Fitting a nanobody to a phage holin

How can a binder grip a surface that mixes charge with grease? This site on a phage holin from Holdemania is mostly helical, with leucines lying among acidic side chains and lysines. Burying a leucine is favorable, but burying a charge strips away its water, a cost the binder has to repay.

The target sequence, which may be one domain of the protein, is: MLEFISTHIMEFGWTCIVGILAMLYKTIQKNFKKVLADNQNMKFGVQAVLHDRLIQKCTYIIQRGHVTTDDLDELEELNKPYKALGGNGTVKTALEKVKQLPLK

The starting nanobody is: QVQLQESGGGLVQAGDSLRLSCAASGRSLGYYAVGWFRQAPGKEREFVAGISLSGRRTHYADFVKGRFTISRDNVKNTVYLQMNSLKPEDTAVYYCAAMSWSGDYDTEDDYDYWGQGTQVTVSS

Predicted starting complex, target first:
Amino acid sequence: MLEFISTHIMEFGWTCIVGILAMLYKTIQKNFKKVLADNQNMKFGVQAVLHDRLIQKCTYIIQRGHVTTDDLDELEELNKPYKALGGNGTVKTALEKVKQLPLK
Amino acid sequence: QVQLQESGGGLVQAGDSLRLSCAASGRSLGYYAVGWFRQAPGKEREFVAGISLSGRRTHYADFVKGRFTISRDNVKNTVYLQMNSLKPEDTAVYYCAAMSWSGDYDTEDDYDYWGQGTQVTVSS
Repeated sequence: MLEFISTHIMEFGWTCIVGILAMLYKTIQKNFKKVLADNQNMKFGVQAVLHDRLIQKCTYIIQRGHVTTDDLDELEELNKPYKALGGNGTVKTALEKVKQLPLK
Repeated sequence: QVQLQESGGGLVQAGDSLRLSCAASGRSLGYYAVGWFRQAPGKEREFVAGISLSGRRTHYADFVKGRFTISRDNVKNTVYLQMNSLKPEDTAVYYCAAMSWSGDYDTEDDYDYWGQGTQVTVSS
């Protein structure tokens, strides 16, 4: 009788511990997936802002008809993280046009 | 297309100073960021210093520790590396290089144009 009760209490206790660990694991997995999704959204958001800023700045410089070394430094500082985040060729084309302008 | 030529290398004693020059032709260096690299015998080429297109931003390797100064003069179309407090470990062939866009100053693959190098030898 006591051995049977003792054995079943230990099995029940172990099952509860496994169940708690399983719930904790699922909670950690869910939070980790959310962190990954938030990181991806931030990457795309930053990439979109950099794209817009780069195109605006290139368009202005092209309309002005000349480029300065300060302009080129500023474009380089924006384009470096943009490329690292997987930026596209539309910005590259605009930057090449800027480099064809007279340097003042 | 820009062509680069280094000058100012030579044999000096430890503690001496030396100024390297990187003269460009074919196009203005104002379109390029410029870096200095060095290669000691039997070693891989390593970054020394870099300077932005306007000259307002500079980058240095950790081993420089304030001993070297990079500068540029776009009127003379030249970049300089002032090397002070030279050590025998600084003995190497020094190269200047130019990159068009959006690279890391310390990554040699990002540089499109290279000079032929100038030898710097520092004796103890």

All structures and outcomes here are computed rather than measured, and each change in binding reflects how a mutant's predicted interface is rated. Numbering runs sequentially along each chain and follows no antibody scheme. Each mutant makes one replacement in the best design so far, called the reference, and is compared with it.

Binder D104, in CDR3, forms a salt bridge with target K80. Will the target be bound less tightly after D104N?

Result: No, it is predicted to be bound about equally tightly, and D104 stays. The neutral asparagine makes no lasting contact with the target. The bridge probably adds little, as is common when water competes for both charges.

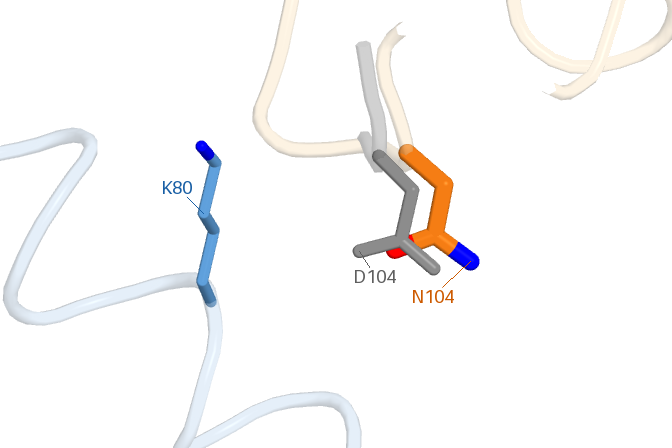
D104N beside target K80, with the old side chain gray, the new one orange and the target blue. In every panel, a dashed line is a polar contact in that particular model; some don't hold up in repeat predictions, and the text doesn't count them.

In CDR2, binder R57 lies against target E77 and forms a salt bridge with it. What binding outcome is expected from R57K?

Result: Likely comparable to the reference, which keeps R57. Lysine preserves the bridge without the packing, and binder S102 gains a backbone hydrogen bond to target E76. The particular shape of arginine seems unnecessary here.

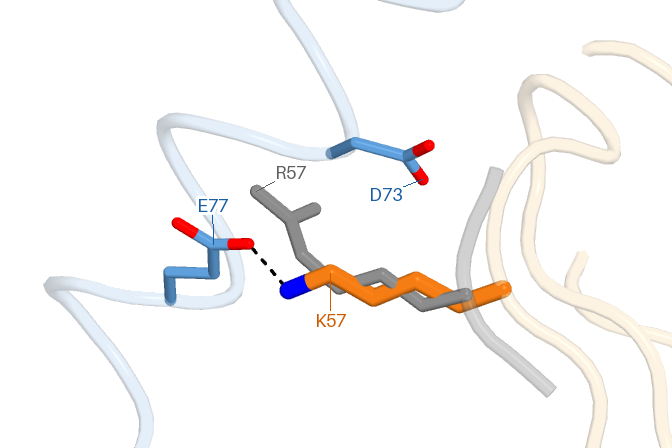
R57K with target D73 and E77.

Binder Y31, in CDR1, rests on target L103, hydrogen bonds to the backbone of target L101 and L103, and bonds through its own backbone to target K99. True or false: would Y31V boost affinity?

Result: False; predicted affinity goes down, and Y31 stays. The mutant cannot be placed reliably on the target, so its contacts offer no explanation. Either losing the ring or introducing valine's branch next to the backbone could be responsible.

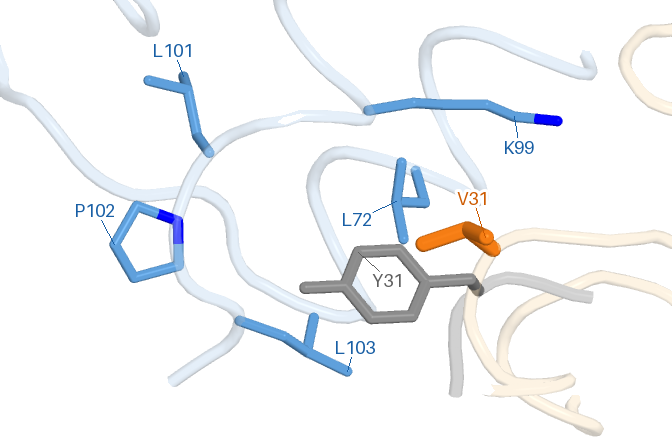
Y31V with target K99, L101, P102 and L103.

Binder G55, in CDR2, only grazes target D73. Does G55A do anything to binding at all?

Result: Not really, it is predicted to be neutral and is not carried forward. Alanine has the same faint contact, while binder S102 gains a backbone hydrogen bond to target E76. The added methyl appears to fit without finding anything useful to cover.

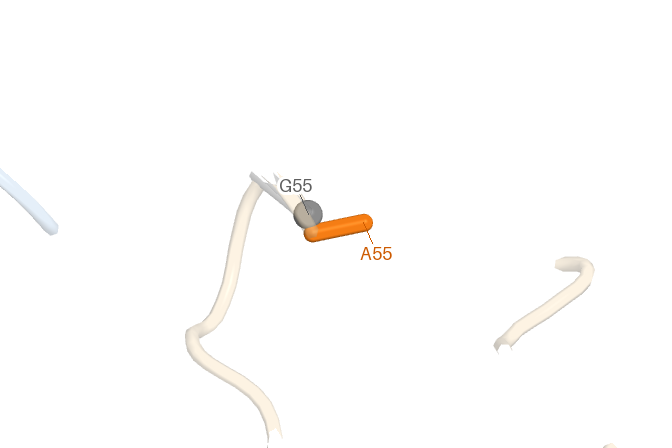
G55A, with no target residue near enough to be drawn.

Binder G30, in CDR1, is just within reach of target T69, L72 and L103. Will the target be held less tightly after G30S?

Result: Yes, less tightly in the prediction, so G30 remains. No dependable bound arrangement emerges, leaving the cause uncertain. Glycine fits cramped spaces and allows unusual backbone angles, and even serine may be too much for this loop.

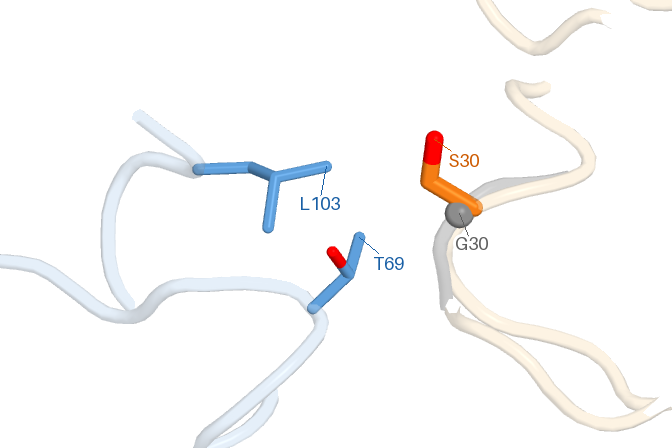
G30S with target T69 and L103.

In CDR2, binder S52 hydrogen bonds to target D73. How is S52N expected to compare with the reference?

Result: Binding is likely comparable, and S52 stays. Asparagine keeps the bond, but binder L53 and S54 lose their backbone hydrogen bonds to target D73, and S54 comes away from target T69. The longer side chain may nudge the loop, though with no evident net cost.

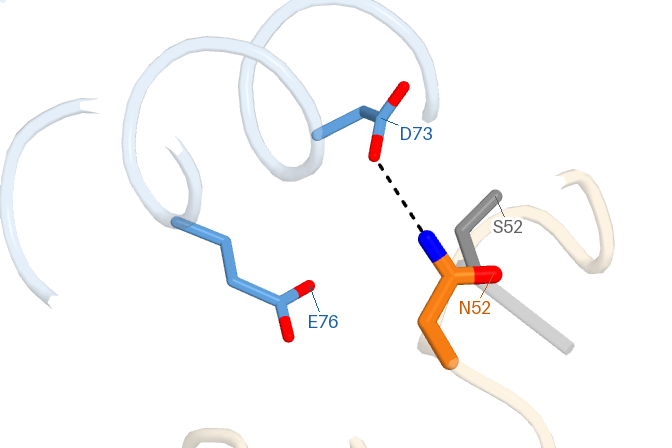
S52N with target D73 and E76.

Return to binder G30, which skims target T69, L72 and L103. True or false: would the larger, nonpolar replacement G30L raise affinity?

Result: False; computed affinity falls, and glycine is retained. Again the binder's placement is too uncertain for contacts to be read. Since a small polar residue and a larger greasy one both do worse, the position probably depends on glycine's compactness or backbone freedom.

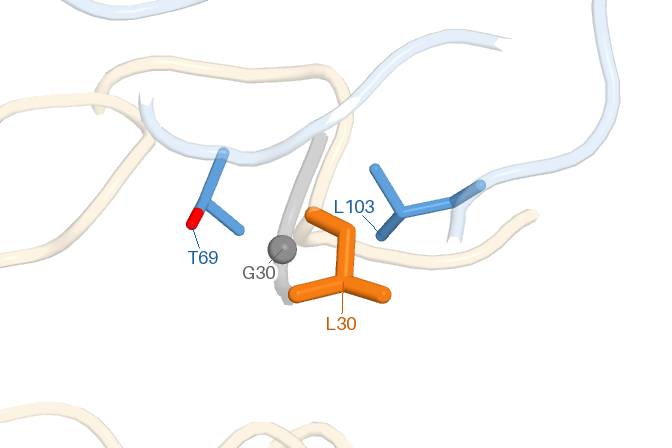
G30L with target T69 and L103.

Binder R56, in CDR2, forms a salt bridge with target D70. Does R56K make any difference to binding?

Result: Yes, it strengthens predicted binding, and this mutant becomes the reference. Lysine keeps the bridge, and neighboring binder R57 now lies against target D73. With the charge unchanged, the gain may come from a slimmer side chain letting the loop settle.

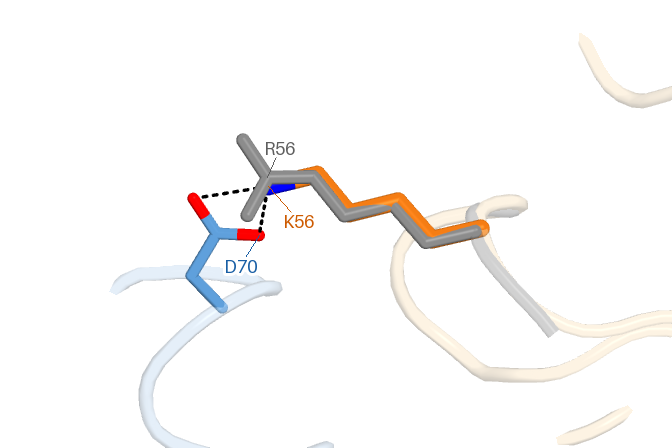
R56K with target D70.

Binder L53, also in CDR2, sits against target L72 and makes a backbone hydrogen bond to target D73. Will the target be bound less tightly after L53V?

Result: No, about equally tightly as modelled, so L53 stays. Valine preserves these contacts and also meets target T69. A somewhat smaller hydrophobic group apparently covers this patch about as well.

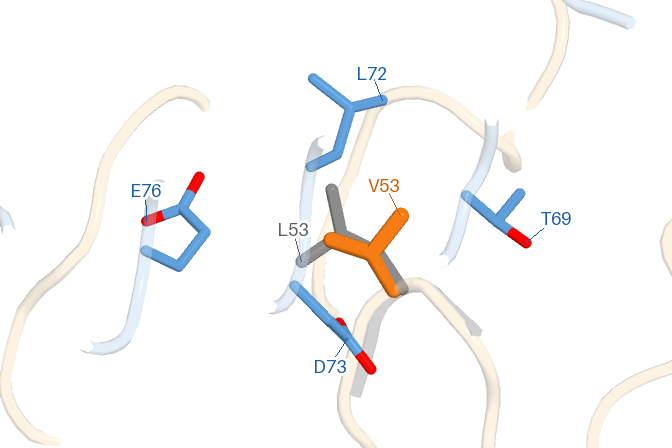
L53V with target T69, L72, D73 and E76.

In CDR3, binder S100 hydrogen bonds through its backbone to target K99. What is the expected binding outcome of S100G?

Result: Likely comparable to the reference, which keeps S100. Glycine loses the bond and merely brushes target E76 and K99, while binder R57 no longer rests on target D73. Neither lost contact seems essential, which also cautions against crediting that R57 contact for the gain from R56K.

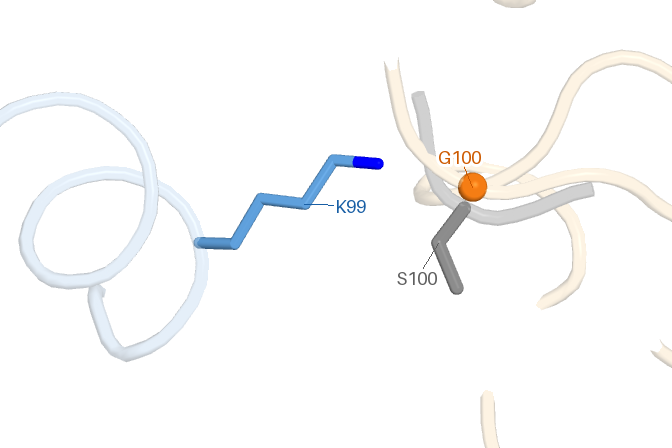
S100G with target K99.

Binder S102, in CDR3, hydrogen bonds to target N79 and, in the current reference, lies against target K80 and K83. True or false: would S102F boost affinity?

Result: True, predicted affinity goes up, and F102 joins K56 in the reference. The ring gives up the hydrogen bond and nestles among target L75, E76, N79, L95 and K99. Target E76 also gains a salt bridge from binder R57, plus a hydrogen bond and packing from binder Y105. Covering the leucines plausibly outweighs the lost bond, and the neighbors' new contacts may help.

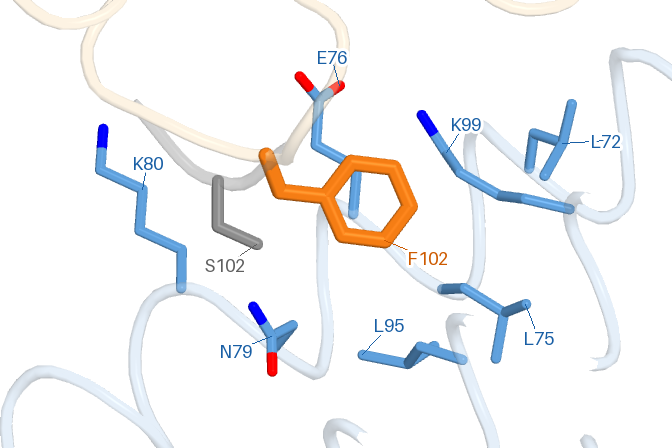
S102F with target L75, E76, N79, K80, L95 and K99.

Binder L53 still leans on target L72, with its backbone bonded to target D73. Does L53F do anything to binding?

Result: Yes, it strengthens modelled binding, and F53 is carried forward with K56 and F102. The ring spreads across target T69, L72, D73 and E76, and the backbone bond survives. Binder R57 loses its contacts with target D73 and its bridge to target E76. A broad aromatic face probably covers this stretch of helix more fully than leucine or valine, enough to offset those losses.

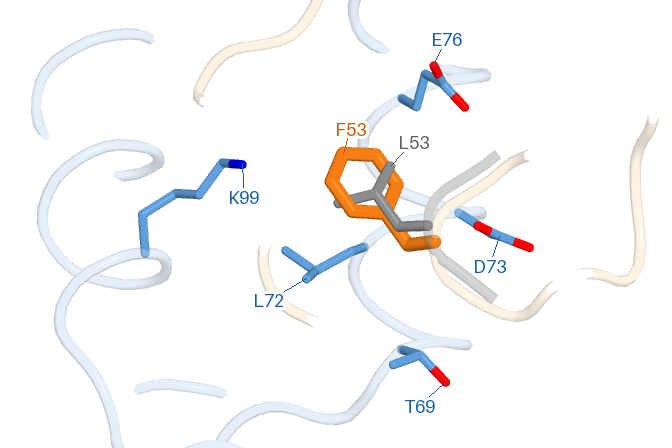
L53F with target T69, L72, D73 and E76.

Binder S28, in CDR1, makes only glancing contact with target L103. Will the target be held less tightly after S28E?

Result: No, the predicted grip is about the same, and S28 stays. Glutamate reaches far enough to lie against L103, but a charged side chain is an indifferent partner for leucine, which may be why the extra contact brings no benefit.

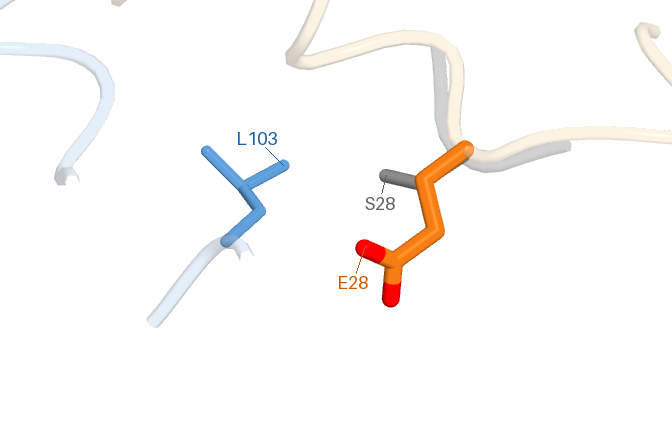
S28E with target L103.

Binder F53 covers target T69, L72, D73 and E76 and bonds to D73 through its backbone. How is F53D expected to compare with the reference?

Result: Binding is likely impaired by a wide margin, so F53 stays. Aspartate keeps the backbone bond and contact with L72, but brings negative charge close to target D73 and E76. Binder W101 loses its packing against target K99, while binder F102 picks up contact with target N79. Repulsion and the loss of the ring probably both contribute.

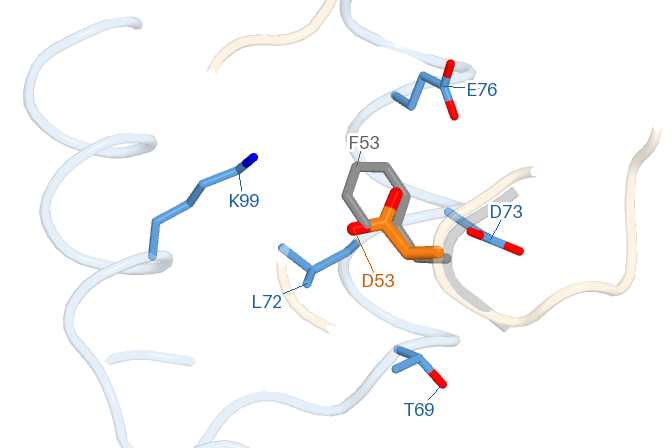
F53D with target T69, L72, D73 and E76.

Binder R57 continues to lie along target E77 and pair with its charge. True or false: would R57N increase affinity?

Result: False; predicted affinity stays level, and R57 is kept. Asparagine hydrogen bonds to E77 instead. Together with the earlier lysine mutant, this suggests that a polar partner is enough here, with or without positive charge.

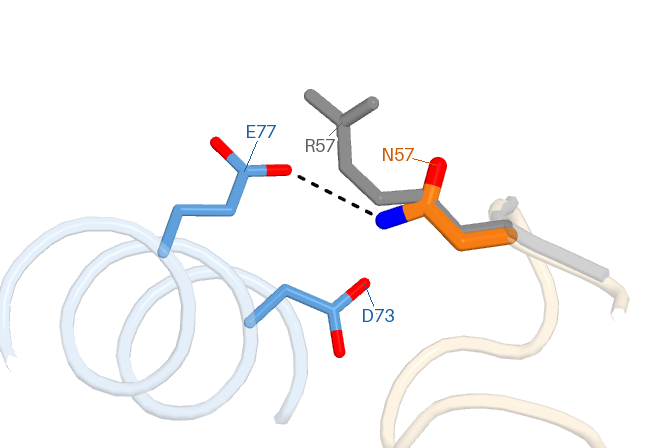
R57N with target D73 and E77.

Binder Y31 still rests on target L103 and hydrogen bonds to target K99, L101 and L103. Does removing its side chain with Y31G affect binding at all?

Result: Not really, the computed effect is neutral, and the reference keeps Y31. Only the backbone bond to target K99 remains, so the ring appears dispensable in this design. The earlier setback with valine may reflect its branched shape, or the replacements adopted since may make this position more forgiving.

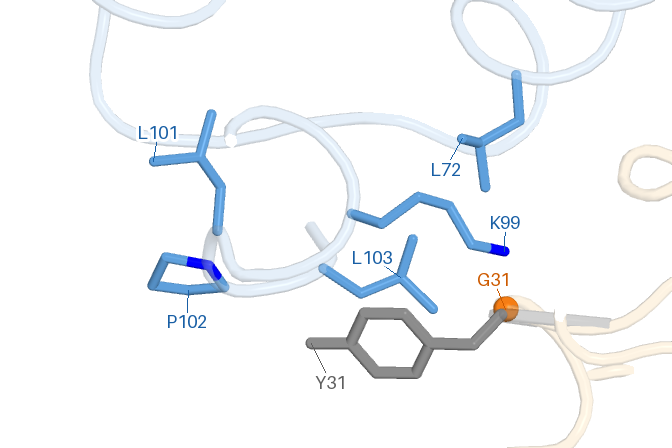
Y31G with target K99, L101, P102 and L103.

Consider again binder F53, whose ring spans target T69, L72, D73 and E76. Will the target be bound less tightly after F53G?

Result: Yes, far less tightly in the prediction, and F53 is retained. Glycine keeps only the backbone bond to target D73. As with aspartate, binder W101 comes off target K99 and binder F102 meets target N79. No charge is introduced this time, so losing the nonpolar bulk, perhaps along with loop stiffness, seems sufficient for a large drop.

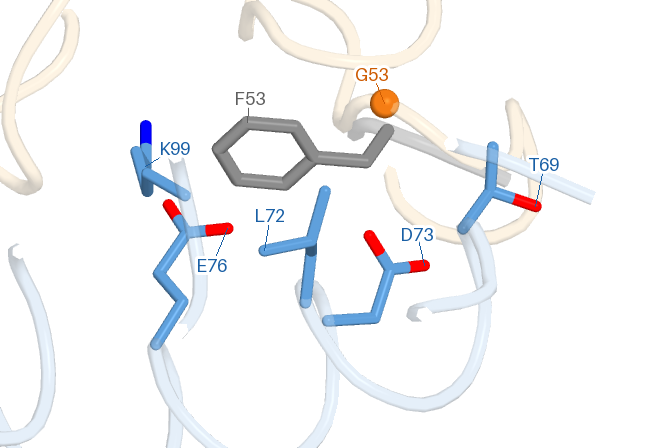
F53G with target T69, L72, D73 and E76.

The best design overall carries R56K, S102F and L53F. It is predicted to bind far better than the starting nanobody, although confidence in its modelled interface is only moderate.

Its sequence is: QVQLQESGGGLVQAGDSLRLSCAASGRSLGYYAVGWFRQAPGKEREFVAGISFSGKRTHYADFVKGRFTISRDNVKNTVYLQMNSLKPEDTAVYYCAAMSWFGDYDTEDDYDYWGQGTQVTVSS

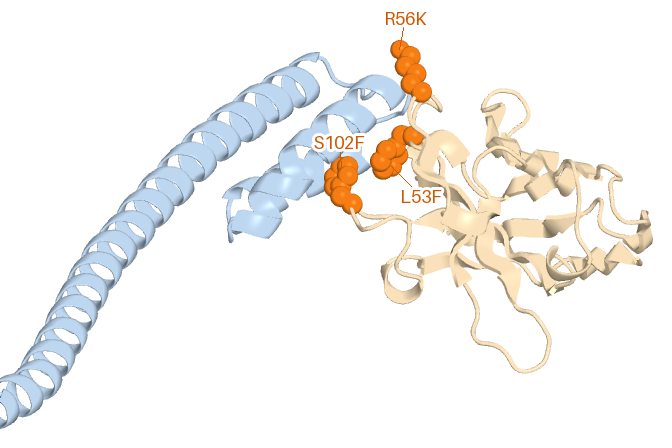
The final complex, with the target pale blue, the binder pale orange and the replaced side chains F53, K56 and F102 as orange spheres.

For this target, the predictions favor aromatic side chains over the helical leucines, with polar partners around them. Binder F53 covers target L72 and its neighbors, F102 covers target L75 and L95, and W101, which is never varied, lies along target K92, L95, E96 and K99. Opposite target D70, lysine is favored over arginine at binder position 56. Binder S52 and S54 hydrogen bond to target D73, and binder Y105 does the same for target E76.

Other contacts look more negotiable: the charges at binder positions 57 and 104 can each be removed with little predicted effect, as can the ring at position 31 in the final design. The predictions favor keeping glycine at binder position 30 and treating valine at 31 with caution. Above all, they favor keeping a large nonpolar side chain at 53, and avoiding both an empty space there and a negative charge beside target D73 and E76.